Student: A phenylalanine on the target sits among leucine, methionine and tyrosine side chains from the binder. The target is a putative helix-turn-helix domain protein from Sporomusa, and the binder is a 71-residue, two-helix minibinder.

Target sequence: MATFQERFNMLFDDSDLSQEEFGAKVGASKFQIFNWRSGRGEPDSEMMKVIAKTFKVNSSWLLGETDIKTPFDAETALTPGEISPADLALIRKFKSLSPSKQKAIEILTSDNEQSAAIDK

Starting binder: SKLDRMRAELQKKQDAADAAMAERDGLAMKLLAGPDDQDTLDALLKIQDKASDMYDDMEKTLNAIRAEERQ

Modelled complex:
């Protein structure tokens, strides 16, 4: 059964995009894209959904859970929806930080999905 | 083999990039834990640019490896 790495590489190679361009489409850093291509981690479930939606594939296919690549519901009225009150509060808290601390957080979290190996 | 050399080259670049990323994360953690020090911020942005350039170079190597694997 194909792994996430194998299926992600199919999407990336077919896209003809650079890692930076691909990352921009899904909200990931080029560091994250490289790591996923090279097998040094996997996106979290929310990022999996974003990748699947952006490139019009089944998220279960992307995870290697099915051989059915195309999604069944091509157009759910799936808007990104409203920002929840909890999410809005988090955004306000982040915005209250100094610009330098905001930048530090952005950098630290840009490749966070691979971080499990760091606790070794 | 040619692929073995390319993969070894990528691994060496990855090791160097890991060191740069660790330095970057250390500077970012220092900035978060302490005062807004401009010298620390400048160093953080500089090492981030360095790491970014290292990953651009690694992308080229990985692209070449992928192309060689497809032959």
């Amino acid at each position: 059964m194909a792994t996430f790495q194998e299926r992600f590489n199919m999407l990336f190679d077919d896209s003809d995009l650079s890692q930076e361009e691909f990352g921009a489409k899904v909200g990931a850093s080029k560091f994250q894209i490289f790591n996923w291509r090279s097998g040094r981690g996997e996106p979290d479930s929310e990022m999996m959904k974003v990748i699947a939606k952006t490139f019009k594939v089944n998220s279960s296919w992307l995870l290697g859970e099915t051989d059915i690549k195309t999604p069944f519901d091509a157009e759910t009225a799936l808007t990104p929806g409203e920002i929840s009150p909890a999410d809005l509060a988090l955004i306000r808290k982040f915005k209250s930080l100094s610009p330098s601390k905001q930048k530090a957080i952005e950098i630290l979290t840009s490749d966070n999905e691979q971080s499990a190996a760091i606790d070794k | 083999s040619k692929l073995d050399r390319m993969r070894a080259e990528l691994q060496k670049k990855q090791d160097a990039a890991d060191a740069a990323m660790a330095e970057r994360d250390g500077l970012a953690m220092k900035l978060l834990a302490g005062p807004d020090d401009q010298d620390t911020l400048d160093a953080l942005l500089k090492i981030q640019d360095k790491a970014s350039d290292m990953y651009d170079d690694m992308e080229k190597t990985l692209n070449a490896i992928r192309a060689e694997e497809r032959q």

Tutor: That is the target's Phe34, met by the binder's Leu10, Tyr55, Met58 and Leu62. All structures and outcomes here are computed predictions, not measurements. Each round makes a swap in the template, the best binder so far.

Student: Ser52 in helix 2 hydrogen-bonds to the target's Lys30. What does Ser52Asp do?

Tutor: It is predicted to bind worse, despite forming a salt bridge with that lysine. The binder's Asp56 already pairs with Lys30, so another acid may crowd in more charge than is useful.

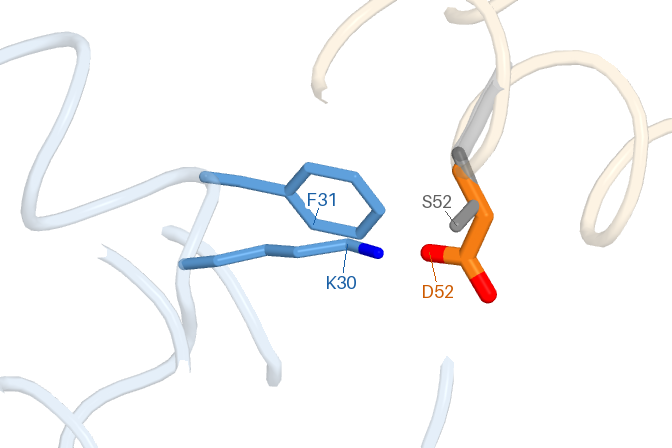
Ser52Asp near the target's Lys30 and Phe31, with the old side chain gray, the new one orange and target residues blue. Throughout, dashed lines are the polar contacts of just the one model drawn; the text follows the consensus of the predictions, so the two can differ.

Student: And Asp4Glu, in helix 1, where the aspartate has no lasting target contact?

Tutor: Predicted binding is unchanged. Glutamate also stays clear of the target, so the template keeps Asp4.

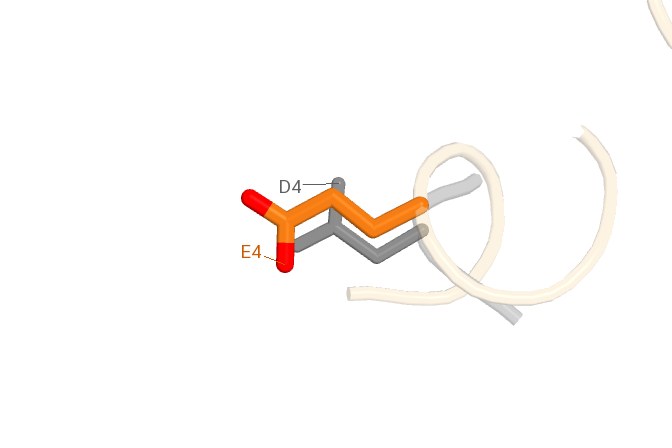
Asp4Glu, with no target residue near enough to draw.

Student: Glu59 in helix 2 rests against the target's Gln19 and hydrogen-bonds to its backbone. How about Glu59Lys?

Tutor: Predicted binding is sharply reduced, and the binder has no reliable placement. Lysine cannot accept a hydrogen bond from a backbone amide, and its charge may be unwelcome near the target's Arg37.

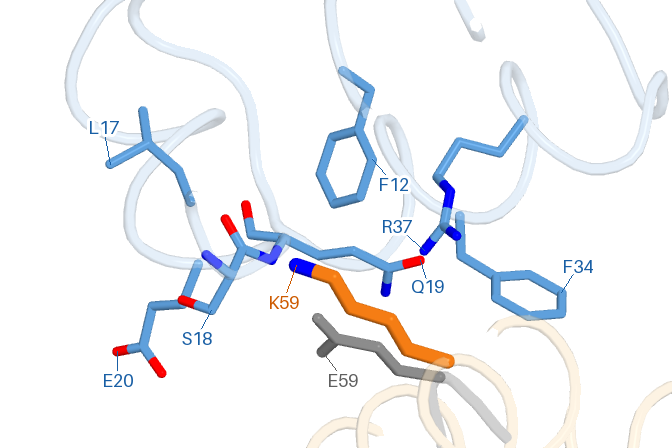
Glu59Lys laid onto the template's pose, near the target's Gln19, Phe34 and Arg37.

Student: Met29 in helix 1 lies against the target's Leu108. What happens with Met29Val?

Tutor: Predicted binding stays about level, and Met29 remains. The shorter valine only grazes Leu108, suggesting that this contact contributes little.

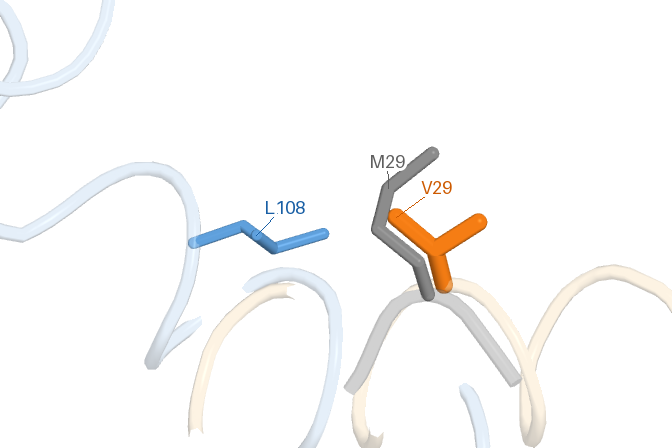
Met29Val beside the target's Leu108.

Student: Asp25, a turn away, also touches the target's Leu108. What about Asp25Asn?

Tutor: Predicted binding is essentially the same. Asparagine keeps the contact with a similar shape, so charge alone seems unimportant here. The swap is not kept.

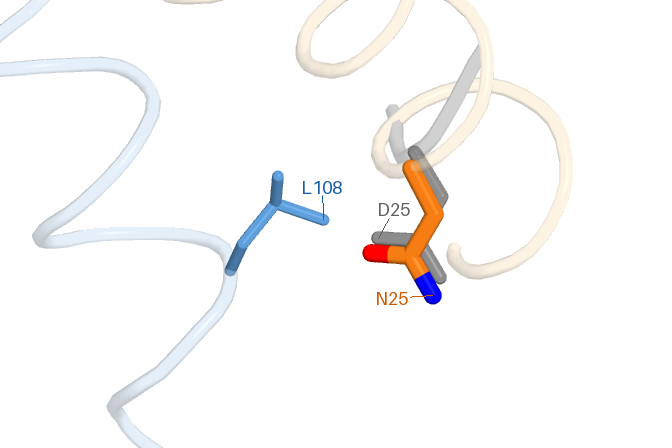
Asp25Asn beside the target's Leu108.

Student: Leu10 in helix 1 meets the target's Phe34. How does Leu10Phe fare?

Tutor: It is predicted to diminish binding, and the docking becomes uncertain. A rigid ring may not fit where leucine does.

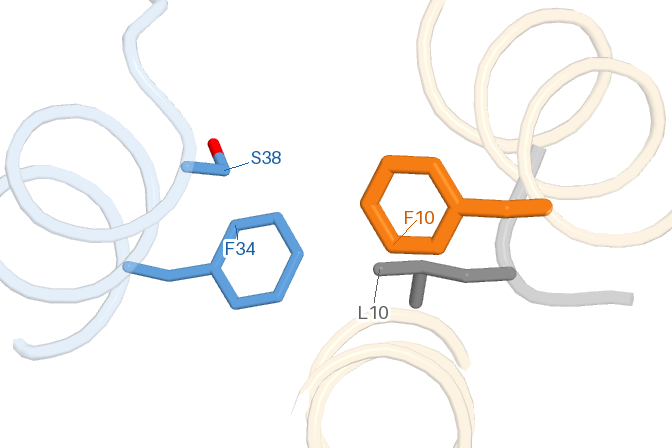
Leu10Phe near the target's Phe34 and Ser38.

Student: What does Glu59Ile do to the position that bonds with the target's Gln19 backbone?

Tutor: It is predicted to bind far worse, with no dependable pose. Isoleucine and lysine differ greatly, yet neither side chain accepts hydrogen bonds, which points to glutamate's carboxylate as the important feature.

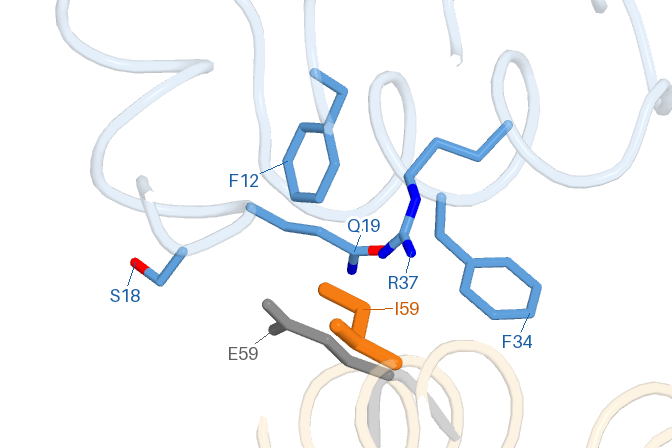
Glu59Ile laid onto the template's pose, near the target's Gln19, Phe34 and Arg37.

Student: Met21 in helix 1 leans on the target's Phe31. And Met21His?

Tutor: Predicted binding is reduced. Histidine still reaches Phe31, but its polar ring probably suits that greasy surface less than flexible methionine does.

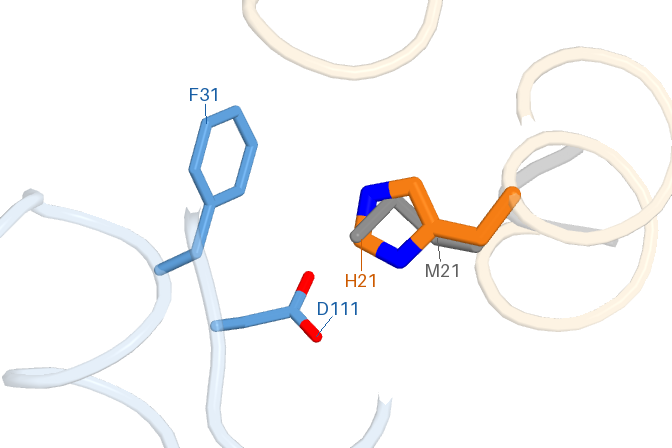
Met21His near the target's Phe31 and Asp111.

Student: What about Asp25Glu, lengthening the acid that touches the target's Leu108?

Tutor: That is predicted to boost binding, and Glu25 enters the template. It hardly brushes Leu108, so the contacts don't explain the gain. Glutamate favors helices more than aspartate or asparagine does, which may steady helix 1.

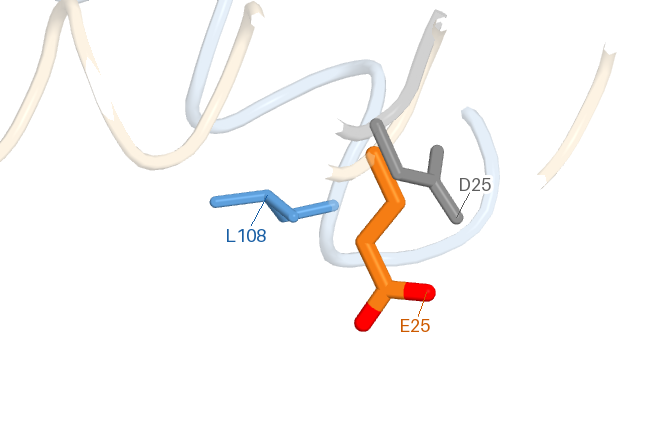
Asp25Glu beside the target's Leu108.

Student: Asp56 in helix 2 forms a salt bridge with the target's Lys30. What follows from Asp56Met?

Tutor: Predicted binding falls steeply, and no trustworthy arrangement emerges. Methionine cannot pair with lysine's charge, so that bridge is probably an anchor.

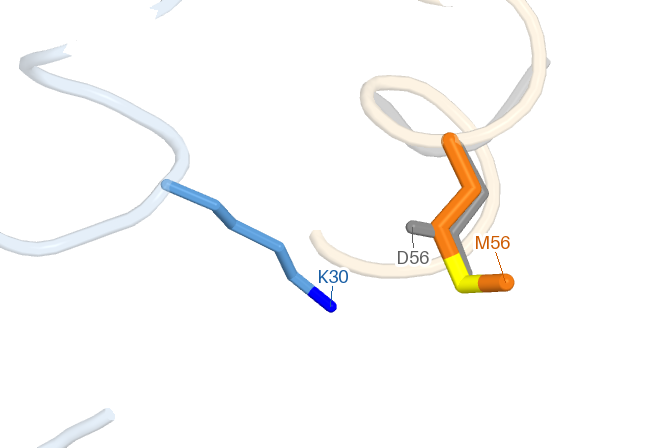
Asp56Met beside the target's Lys30.

Student: Leu41 in helix 2 sits against the target's Ser100. How does Leu41Glu do?

Tutor: Predicted binding is improved, and Glu41 is carried forward. It hydrogen-bonds to Ser100, a polar residue that plausibly prefers a polar partner. The gain comes even though the binder's Asp36 loses a hydrogen bond to that serine and its Leu45 leaves the target's Lys103.

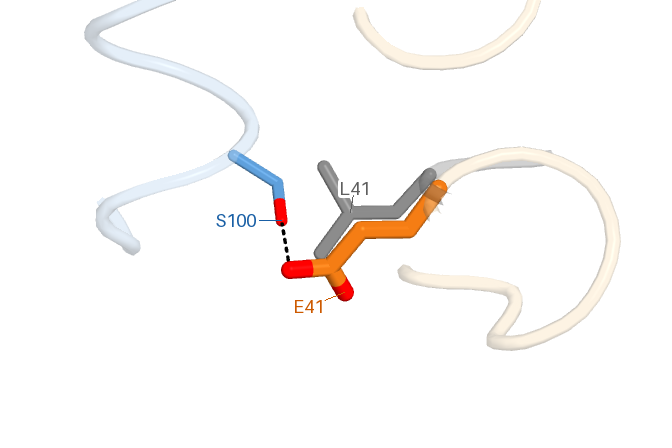
Leu41Glu beside the target's Ser100.

Student: Asp36, in the loop, hydrogen-bonds to the target's Ser98 and forms a salt bridge with its Lys101. What about Asp36Gln?

Tutor: It is predicted to bind better, so the template takes Gln36. Glutamine trades those contacts for a hydrogen bond to the target's Ser100. Removing a negative charge near the binder's new Glu41 may be what helps.

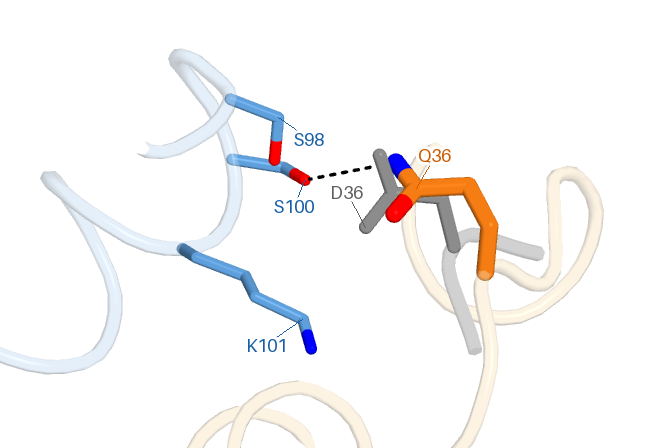
Asp36Gln near the target's Ser98, Ser100 and Lys101.

Student: Tyr55 in helix 2 contacts the target's Phe31 and Phe34. What does Tyr55Trp bring?

Tutor: A large drop in predicted binding. Tryptophan touches both rings and reaches the target's Asn35 too, but its bulk may strain the fit. Extra contact need not mean better packing.

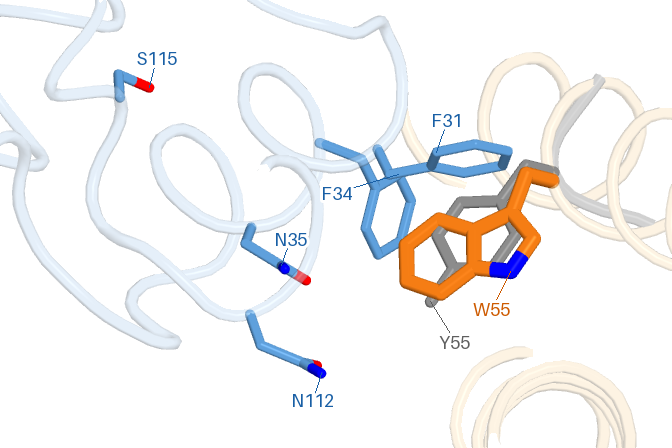
Tyr55Trp near the target's Phe31, Phe34 and Asn35.

Student: And Gln36Leu, replacing the loop residue that hydrogen-bonds to the target's Ser100?

Tutor: Predicted binding holds about steady, and Gln36 stays. Leucine rests on the target's Lys101 instead. Both neutral residues serve, so the earlier gain may owe more to losing aspartate than to a particular hydrogen bond.

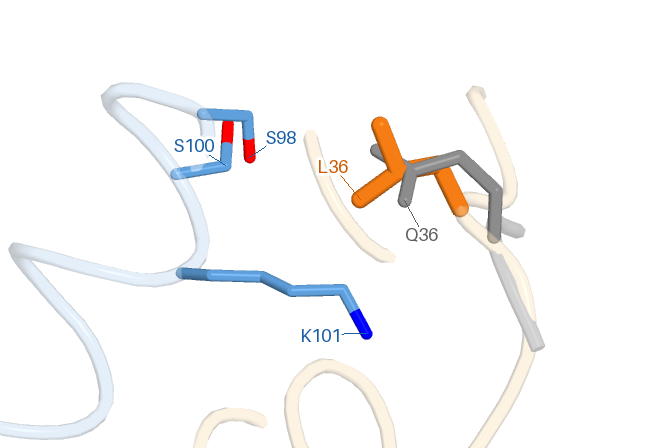
Gln36Leu near the target's Ser98, Ser100 and Lys101.

Student: Leu31, late in helix 1, touches the target's Ser100. How about Leu31Pro?

Tutor: It is predicted to bind worse. Proline makes no lasting contact, and the binder shifts. Its Glu59 gains bonds to the target's Gln19 and Arg37, but its Leu10, Met21 and Arg24 come off the target's Phe34, Phe31 and Ile107, respectively. Proline probably distorts the helix, with effects far along it.

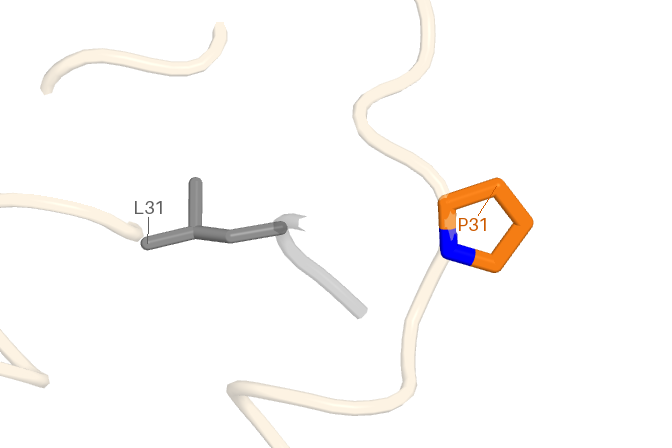
Leu31Pro, with the old binder laid onto the new pose and no target residue near enough to draw.

Student: Arg66 in helix 2 touches the target's Asn9 and forms a salt bridge with its Asp13. What happens with Arg66Gln?

Tutor: Predicted binding is about unchanged, so Arg66 remains. Glutamine hydrogen-bonds to the target's Asn9 and Arg37, which may offset the lost bridge.

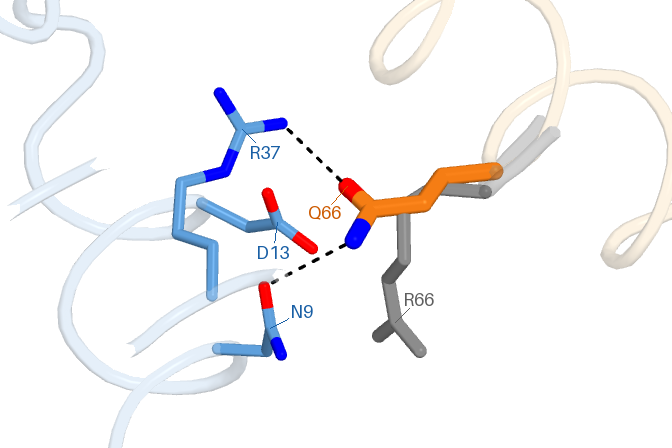
Arg66Gln near the target's Asn9, Asp13 and Arg37.

Student: Ala51 in helix 2 just skims the target's Phe31. What about Ala51Ile?

Tutor: It is predicted to diminish binding greatly. Isoleucine does press against Phe31, but its branched side chain probably crowds a ring already flanked by the binder's Met21 and Tyr55.

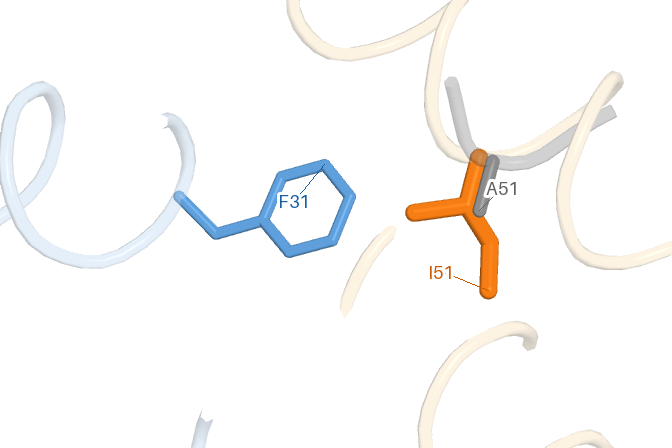
Ala51Ile beside the target's Phe31.

Student: Which design comes out best overall?

Tutor: The one combining Asp25Glu, Leu41Glu and Asp36Gln. It is predicted to bind far better than the start, with a confidently modelled interface.

Final binder: SKLDRMRAELQKKQDAADAAMAEREGLAMKLLAGPQDQDTEDALLKIQDKASDMYDDMEKTLNAIRAEERQ

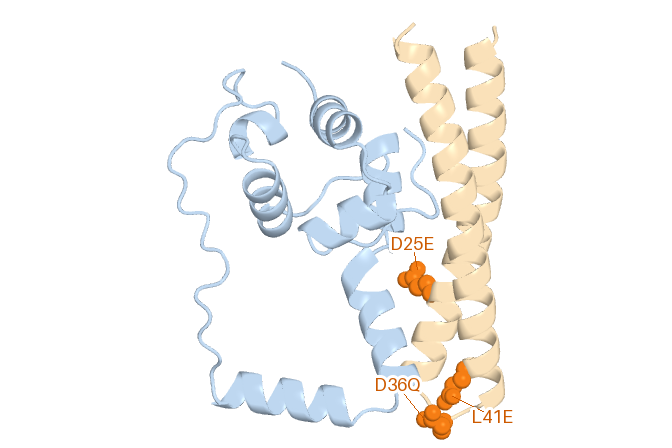
The final complex, with the target pale blue, the binder pale orange and side chains that differ from the start as orange spheres.

Student: So what does this target want from a binder?

Tutor: The predictions favor a close, uncrowded fit around the target's Phe31 and Phe34, using the binder's Leu10, Met21 and Tyr55, with a small alanine at 51. They also favor the binder's Asp56 and neutral Ser52 facing the target's Lys30, and its Glu59 facing the target's Gln19 backbone.

Near the target's Ser100, they prefer glutamate at binder position 41 and a neutral glutamine or leucine at 36. Glutamate is also favored at 25, while 4, 29 and 66 tolerate the swaps tried. They argue against extra bulk or polarity beside the phenylalanines, losing the acid at 56 or 59, adding one at 52, and putting proline at 31.